A binder for this site on an ArsR family transcriptional regulator from unclassified Alphaproteobacteria faces a mixed surface. The site is mostly helical, and its aromatic and aliphatic side chains lie among arginines and acidic residues. Covering nonpolar groups generally favors association, whereas taking water away from a charge is costly unless another polar group replaces it.

Target sequence: MEIKSAAASLTALGHEGRLVVYRRLVRAGPAGLAAGVLAREVGLAPNTLSASLKVLVHAGLVTSRRDGRSVVYAAAFDHMATLIAYLVENCCLEAIALPSCIVAEGMS

Starting sequence of the 82-residue minibinder: GGSGSDDDEQQRIIEQFAKEAKKLRKYVKKLKKKGASGKAKKAIKIIIELLIDFLEAIIEINPNPRAERILEQLKELLKAIS

Modelled complex:
């Protein structure tokens, strides 16, 4: 994983509302959740959820698929596995420099 | 590799998480001996918690003894760094 891809993923997750959405999709597993179910469970308006999902999909953290008339979203488990490996590699190889590797900026 | 099935992909993800859990365990032991900063502990906790979330999701859908052992090890590691 390249540093630009890791930075984009961390930026996408560095928003409280998007992190809530992302973690709920992780808990749903590879099958994911329909957008309507997800909106109800996280307590977001449909427009706000749609905006969050677009950011997460663009970063590669979430995938979408059509299931009849519904859109189903799922966390990309392989993408997160590579992101975690990137973070651990840059911290474990530089044990003394761990705080500088792990301090994800949240932000923007 | 030549894998393309969902089971093969999940096994690769579990294998990757096992490797990262091993690295994290060794790193936590070094940090405890040296006296880790609060920032280092927070960062490692976040990584461990994400690994736990993903393994719990995998195990719930497709029970896997290897994933369950890794999950137990990560939960112990989280307690150790607290």
């Amino acid at each position: 994983m390249e540093i630009k891809s890791a930075a984009a993923s961390l930026t996408a997750l560095g928003h409280e509302g998007r992190l809530v959405v992302y973690r709920r999709l992780v808990r749903a597993g590879p099958a994911g959740l329909a957008a309507g179910v997800l909106a109800r469970e996280v307590g977001l308006a449909p427009n706000t959820l749609s905006a969050s999902l677009k950011v997460l999909v663009h970063a590669g953290l979430v995938t979408s698929r059509r299931d009849g008339r519904s859109v189903v979203y799922a966390a990309a488990f392989d993408h997160m596995a590579t992101l975690i490996a990137y973070l651990v590699e840059n911290c474990c190889l530089e044990a003394i420099a761990l705080p500088s590797c792990i301090v994800a900026e949240g932000m923007s | 590799g030549g894998s393309g099935s969902d089971d093969d992909e999940q096994q690769r993800i579990i294998e990757q998480f096992a490797k990262e859990a091993k690295k994290l365990r060794k790193y936590v032991k070094k940090l405890k001996k040296k006296g880790a900063s609060g920032k280092a502990k927070k960062a490692i906790k976040i990584i461990i918690e994400l690994l736990i979330d993903f393994l719990e999701a995998i195990i719930e859908i497709n029970p896997n003894p290897r994933a369950e052992r890794i999950l137990e090890q990560l939960k112990e590691l989280l307690k150790a760094i607290s």

All structures and binding outcomes described here are computational estimates, and none has been measured. The binder meets the target through helices 1 and 2. Substitutions always refer to the binder, and each variant is compared with the parent sequence, the best design up to that point.

Variant 1, Gln16Leu/Tyr27Ala, is predicted to be harmless but brings no gain. In helix 1, Leu16 rests against target Ala81 as the glutamine does. Removing the ring at position 27 reduces a contact with target Cys92 to a light touch on Cys92 and Leu93, so the ring seems dispensable in this pose. Neither substitution is kept.

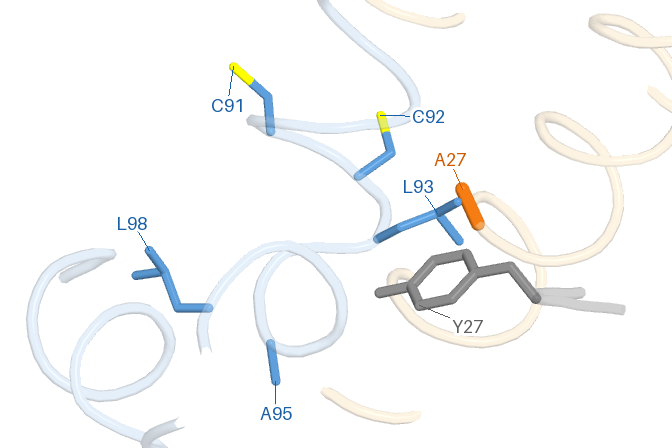
Tyr27Ala near target Cys92 and Leu93, with the old side chain in gray, the new one in orange and target residues in blue. Here and below, any dashes link polar atoms that lie close in one sampled model; the description keeps to bonds found in a majority of the models.

Variant 2, Leu31Arg/Ala40Val, leaves the modelled interaction about as strong as before. The binder shifts, Arg31 of helix 1 finds a new contact with target Ile102, and binder Phe17 reaches target Ile84. Position 40, in helix 2, has no lasting partner as either residue. The added contacts bring no evident benefit, and the parent sequence stands.

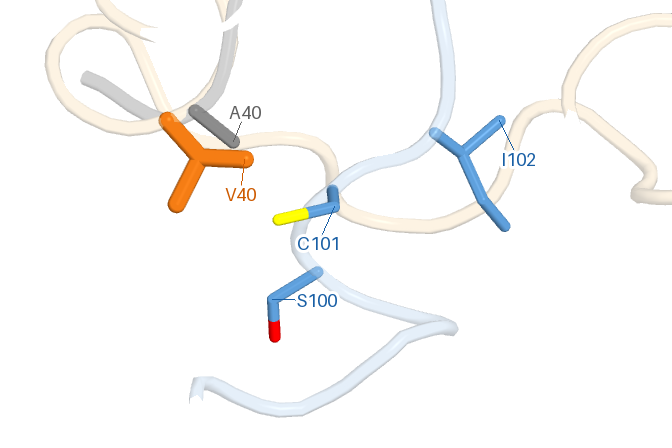
Ala40Val with target Ser100, Cys101 and Ile102, the old binder superposed on the new pose.

Variant 3, Glu20Phe/Asp53Asn, is computed to be unfavorable and is dropped. In the parent sequence, Glu20 lies across target Ile84, Ala85 and Val88, while Asp53 forms a salt bridge with target Arg23. The variant cannot be placed reliably, so its contacts are unknown. A rigid ring may crowd the target helix, and a neutral amide cannot preserve the ion pair.

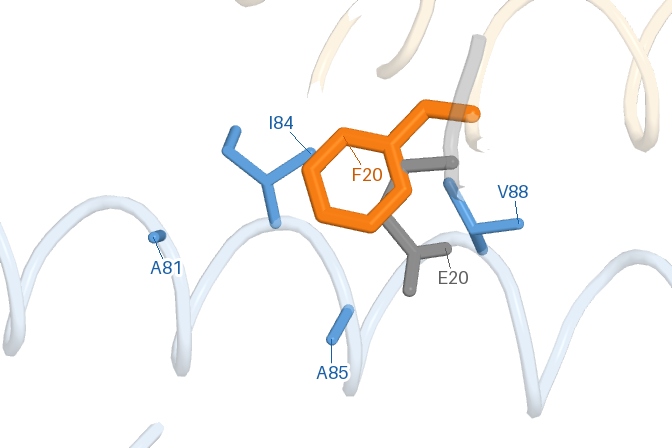
Glu20Phe with target Ala81, Ile84, Ala85 and Val88.

With Ile47Met/Leu51Glu/Asp53Leu, variant 4, the modelled interaction gets weaker. Of the original helix 2 residues, Ile47 grazes target Ile84, Leu87 and Val88, Leu51 sits against target Ile84, and Asp53 pairs with target Arg23. No dependable arrangement emerges for the variant, which is discarded. It plausibly mismatches the surface twice, offering an acid to a hydrocarbon and a hydrocarbon to a cation.

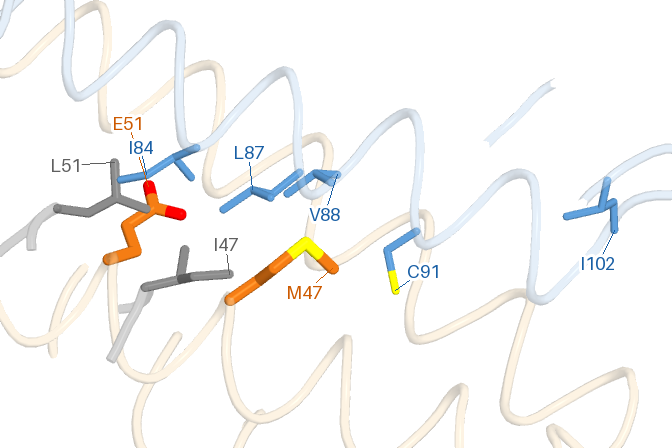
Ile47Met and Leu51Glu with target Ile84, Leu87 and Val88.

Variant 5, Gln16Glu/Tyr27Phe/Ile47Val/Asp53Glu, is computed to be neutral and is not adopted. Glu16 loosens from target Ala81, Phe27 keeps target Cys92 and adds Ala95, and Val47 settles against target Leu87. As the pose moves, binder Ala57 gains target Arg27 and binder Ile61 loses target Pro30. Glu53 preserves the salt bridge to target Arg23, suggesting that charge matters more than length here.

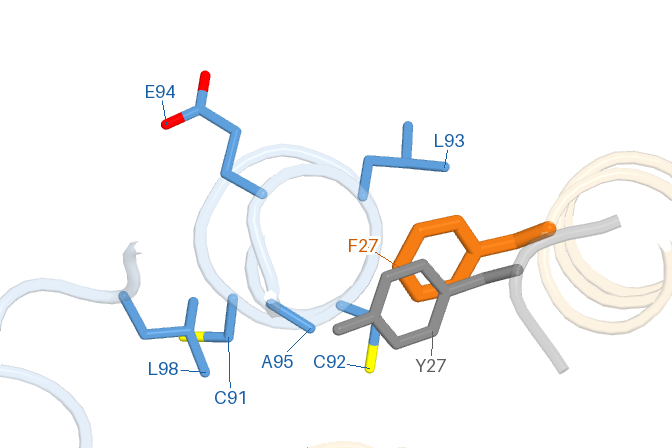
Tyr27Phe with target Cys92, Leu93 and Ala95.

Variant 6, Leu24Trp/Ile44Ser/Leu51Tyr/Ile58Tyr, is predicted to be harmful and is set aside. Binder Leu24, Leu51 and Ile58 originally meet target Val88, Ile84 and Phe77, respectively, and larger aromatic replacements may not fit. Binder Ile44 has no persistent target contact, so serine could act through the binder's own fold. Without a trustworthy pose, both explanations remain conjecture.

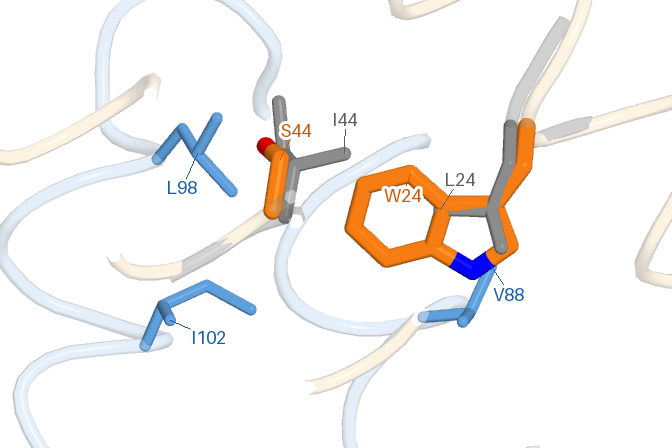
Leu24Trp and Ile44Ser with target Val88, Leu98 and Ile102, the variant superposed on the earlier pose.

Variant 7, Ala43Asn/Phe54Met, is computed to be favorable and becomes the parent sequence. The binder repositions, and Asn43 in helix 2 hydrogen-bonds to the backbone of target Leu93, where alanine has no regular contact. Met54 retains the phenylalanine's contacts with target Val26, Phe77 and Met80 but gives up Tyr22. The gain may come from the amide anchoring a target loop, from a flexible side chain adapting to the nonpolar patch, or from both.

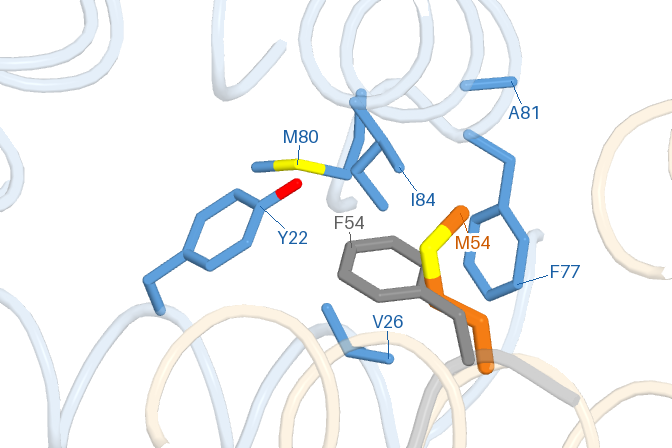
Phe54Met with target Tyr22, Val26, Phe77 and Met80.

Ala57Met/Ile58Val, variant 8, weakens the modelled interaction and is not retained. Both original residues lean on target Phe77 from helix 2, and the variant has no well-defined placement. Lengthening one side chain while shortening its neighbor may spoil the fit around that ring, even though both remain nonpolar.

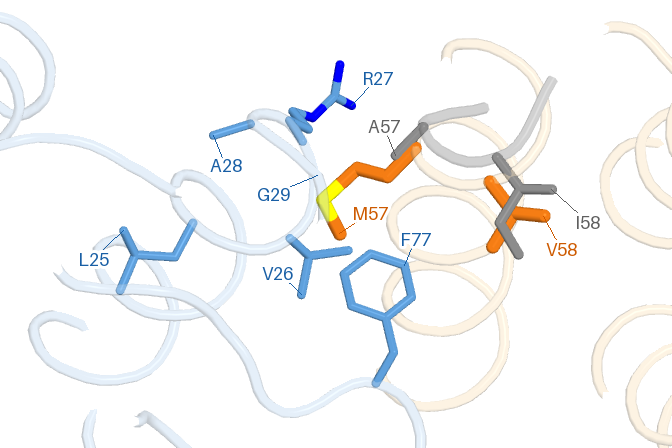
Ala57Met and Ile58Val with target Val26, Arg27 and Phe77, the variant superposed on the earlier pose.

Variant 9, Leu24Pro/Leu31Phe/Glu49Ile, is predicted to be very harmful and is rejected. Binder Leu24 normally abuts target Val88, whereas Leu31 and Glu49 only brush target Glu94 and Arg23, respectively. The new contacts cannot be assigned. Proline is a reasonable suspect because it lacks the backbone NH that helix 1 needs for hydrogen bonding, although its effect is not isolated.

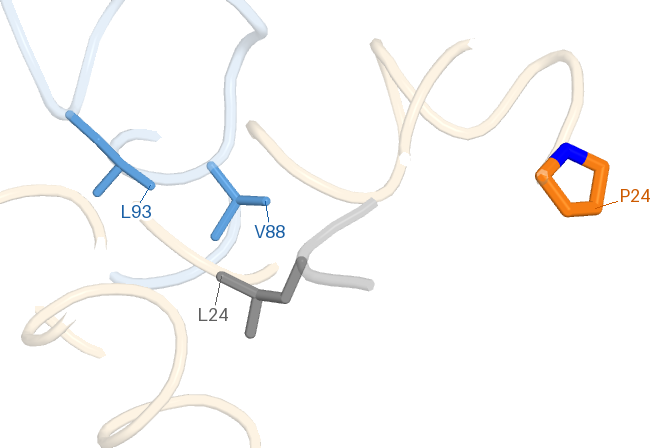
Leu24Pro with target Val88 and Leu93, the variant superposed on the earlier pose.

In variant 10, Leu24Met/Ala40Pro/Ile47Met/Asp53Leu, the modelled interaction gets much weaker. Beforehand, Leu24 contacts target Val88, Ala40 skims target Glu94, Ile47 covers target Ile84 and Leu87, and Asp53 pairs with target Arg23. The variant finds no convincing position. Removing the acid again forfeits an ion pair, and proline may disturb helix 2. The parent sequence is unchanged.

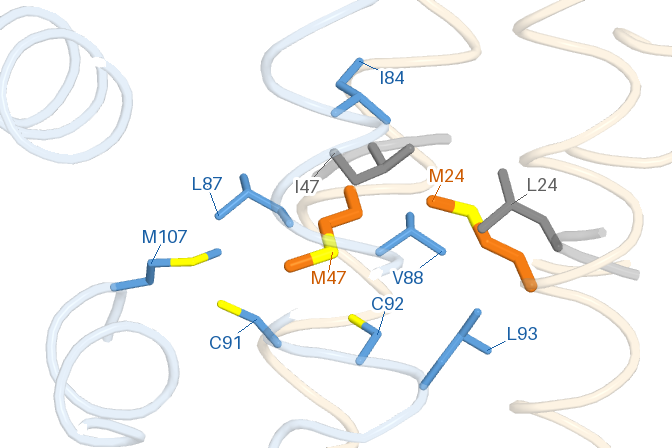
Ile47Met and Leu24Met with target Ile84, Leu87 and Val88.

Variant 11, Tyr27His/Ala40Lys/Met54Arg/Glu56Tyr, is computed to be strongly unfavorable and is abandoned. In the parent sequence, Tyr27 lies against target Leu93, Ala40 is at the margin of target Glu94, and Glu56 has no stable partner. Met54 is the most engaged, meeting target Val26, Phe77 and Met80. The variant's geometry is uncertain, but burying an arginine among those nonpolar groups would probably be costly.

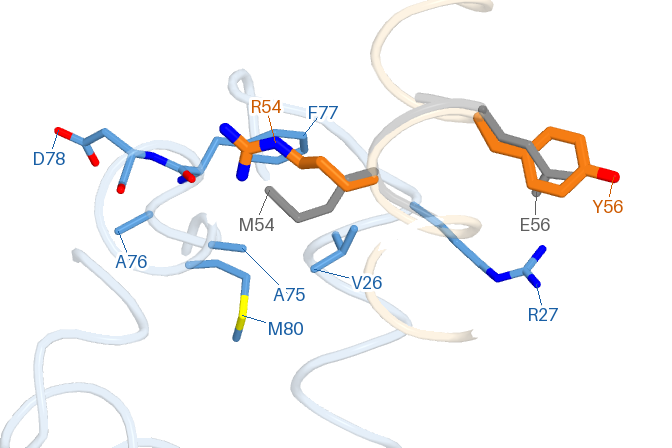
Met54Arg and Glu56Tyr with target Val26, Phe77 and Met80, the variant superposed on the earlier pose.

Ala57Ile alone, variant 12, is predicted to make little difference and is not carried forward. Isoleucine keeps the alanine's contact with target Phe77 and also reaches target Arg27. Position 57 thus appears to have room for a branched side chain, though the extra contact yields no clear advantage.

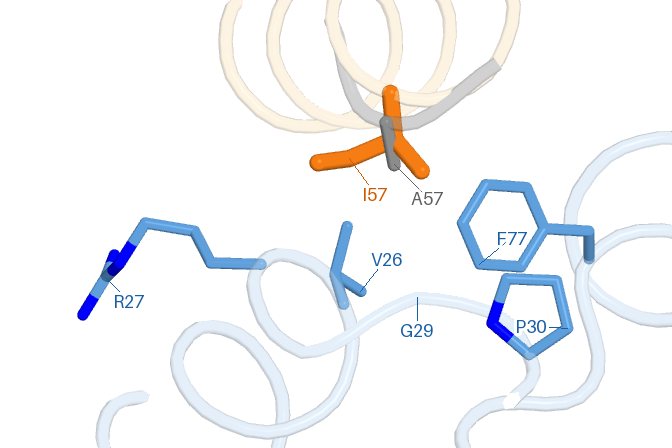
Ala57Ile with target Val26, Arg27 and Phe77.

Variant 13, Lys19Arg/Ile61Gln, is predicted to be helpful, and both substitutions are kept. Position 19 in helix 1 makes no sustained target contact before or after, and position 61 in helix 2 only grazes target Pro30 in both designs. The contacts do not explain the gain, although glutamine may suit a partly exposed edge better than isoleucine.

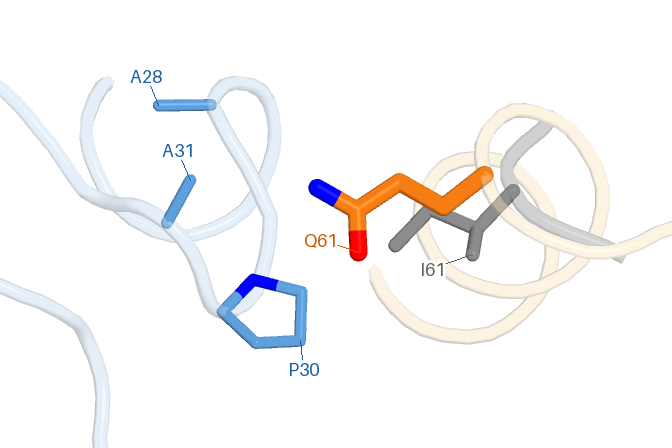
Ile61Gln with target Ala28, Pro30 and Ala31.

With Lys23Arg/Leu51Ala, variant 14, the modelled interaction is essentially unchanged. Binder Arg23 stays against target Val88 and adds a salt bridge to target Glu89, while Ala51 nearly loses touch with target Ile84. Elsewhere, binder Ile47 gains target Leu87 and binder Ile44 loses target Leu93. The new ion pair may offset the lost nonpolar surface, or both may matter little. The parent sequence stays.

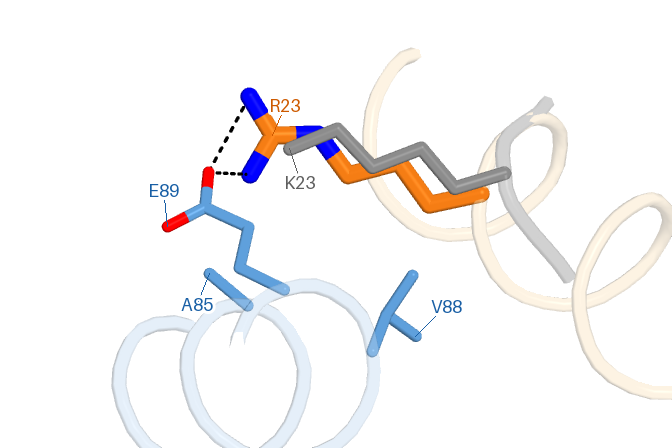
Lys23Arg with target Ala85, Val88 and Glu89.

Variant 15, Glu20Asp, is computed to be favorable and is adopted. The shorter acid lies against target Ala81 and Ile84 instead of Ile84 and Ala85, and binder Lys23, one helical turn away, acquires a salt bridge to target Glu89. Here the gain belongs to a single substitution. Removing one methylene while keeping the charge may let helix 1 sit more comfortably along the target helix.

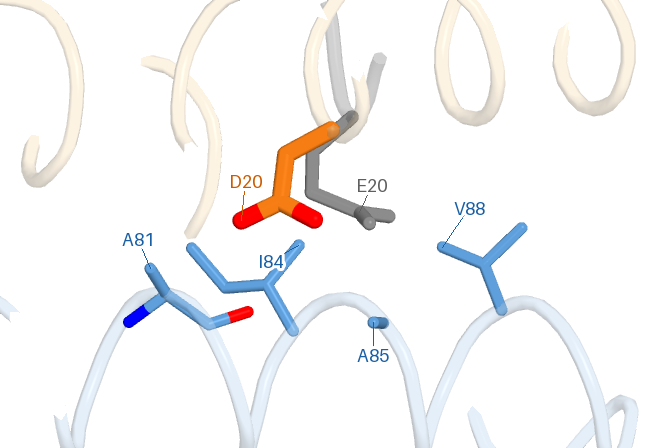
Glu20Asp with target Ala81, Ile84 and Ala85.

Glu9Met/Gln10Asn/Lys30Arg, variant 16, makes the modelled interaction stronger and gives the next parent sequence. Of these helix 1 positions, only Met9 engages the target, through a new contact with Asp78. Binder Glu9 lies near that same acid in the starting design, so relief of repulsion may contribute. Binder Ile13, Gln16 and Lys42 also gain target Ala81, Ala85 and Ser100, respectively, while binder Phe17 loses target Phe77 and Asp20 eases away from target Ile84. No one substitution can be credited.

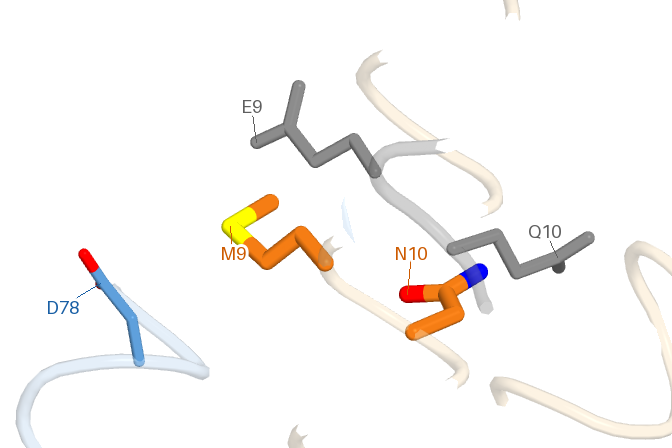
Glu9Met and Gln10Asn with target Asp78.

Variant 17, Phe17Ile/Asp20Leu/Lys23Gln, is predicted to be markedly harmful and is discarded. Ile17 loses the ring's contact with target Ala81, Gln23 keeps target Val88 but lacks the salt bridge to Glu89, and binder Lys42 leaves target Ser100. Leu20 makes fuller contact with target Ile84 and Ala85 than the aspartate does, yet this added nonpolar contact evidently does not compensate.

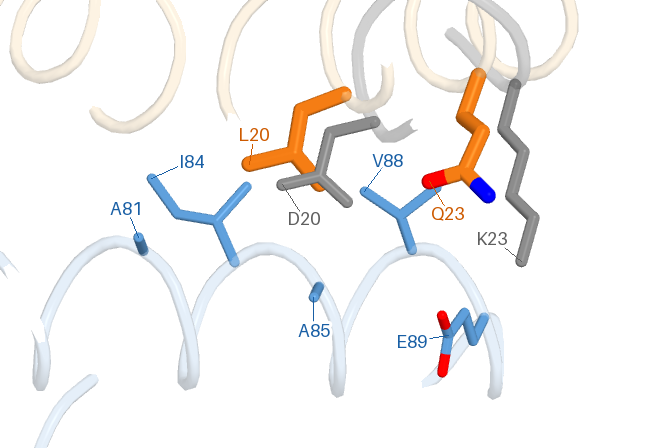
Asp20Leu and Lys23Gln with target Ile84, Ala85, Val88 and Glu89.

Variant 18, Ala40Arg/Glu49Phe/Leu50Asp, is computed to be highly unfavorable and is not kept. Arg40 adds a salt bridge to an existing contact with target Glu94, but Phe49 loses the glutamate's ion pair with target Arg23 and finds no other partner. Where Leu50 fits against target Tyr22, Arg23 and Met80, Asp50 only skims the latter two. The binder shifts, and its residues 9, 13 and 16 lose contacts while 20 and 27 gain them. Positions 49 and 50 seem to need the original order of acid and hydrocarbon.

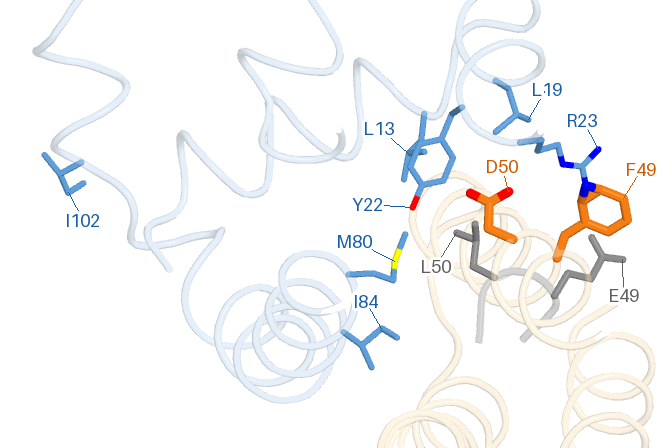
Leu50Asp and Glu49Phe with target Tyr22, Arg23 and Met80.

With Gln16Val/Lys23Arg/Leu50Ile/Leu51Met, variant 19, the modelled interaction gets stronger, and all four substitutions are retained. Val16 touches target Ala85 more lightly than glutamine does. Binder Arg23 keeps the contact with target Val88 and the salt bridge to Glu89, and now also lies along that glutamate. Ile50 holds target Arg23 and Met80 but releases Tyr22, and Met51 takes over the contact with target Ile84. Binder Phe17, Asp53 and Gln61 gain target Ile84, Val26 and Pro30, respectively, as Lys42 loses target Ser100. The benefit may reflect small adjustments in fit across both helices.

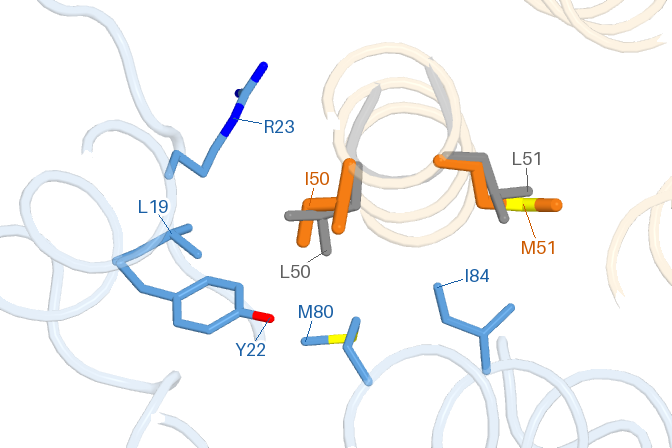
Leu50Ile and Leu51Met with target Tyr22, Arg23, Met80 and Ile84.

Variant 19 is the best design overall. Its interface is predicted with confidence, and its modelled interaction is far stronger than that of the starting design.

Final sequence: GGSGSDDDMNQRIIEVFARDAKRLRKYVKRLKKKGASGKAKKNIKIIIEIMIDMLEAIIEQNPNPRAERILEQLKELLKAIS

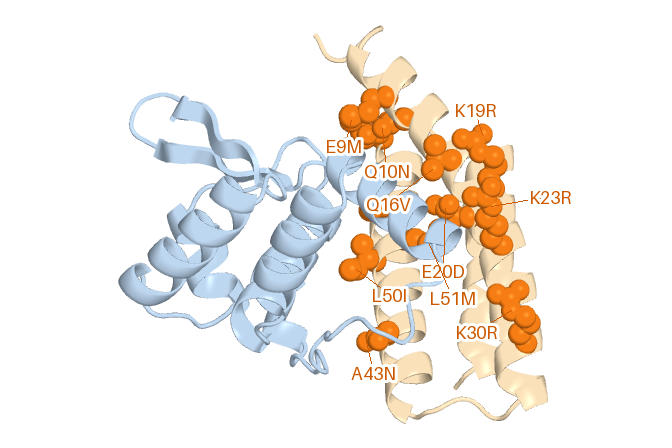
The final complex, with the target in pale blue, the binder in pale orange and side chains that differ from the start as orange spheres.

The predictions favor a nonpolar core spread over two binder helices. On helix 2, Met54, Ala57 and Ile58 gather around target Phe77, Ile50 and Met54 cover target Met80, and Ile47 and Met51 meet target Ile84. On helix 1, Ile13, Phe17 and Leu24 follow the target helix from Phe77 to Val88. Aliphatic residues and methionine appear well suited to most of this core, with the ring retained at binder position 17.

Around the core, the predictions favor complementary polar groups. These are acids at binder positions 49 and 53 for target Arg23, with Asp53 also serving target Arg27, and a long basic residue at binder position 23 for target Glu89. Aspartate is preferred to glutamate at binder position 20, the only gain traced to a single substitution. Favorable combinations also bring an uncharged binder residue 9 beside target Asp78 and an amide at binder position 43, which hydrogen-bonds to the backbone of target Ile96 in the final model.

The features to avoid are inferred from combined substitutions and are therefore less certain. They are charges at binder positions 50, 51 and 54, large aromatic residues at 20, 24, 51 and 58, proline within either helix, and loss of the charged partners for target Arg23 and Glu89.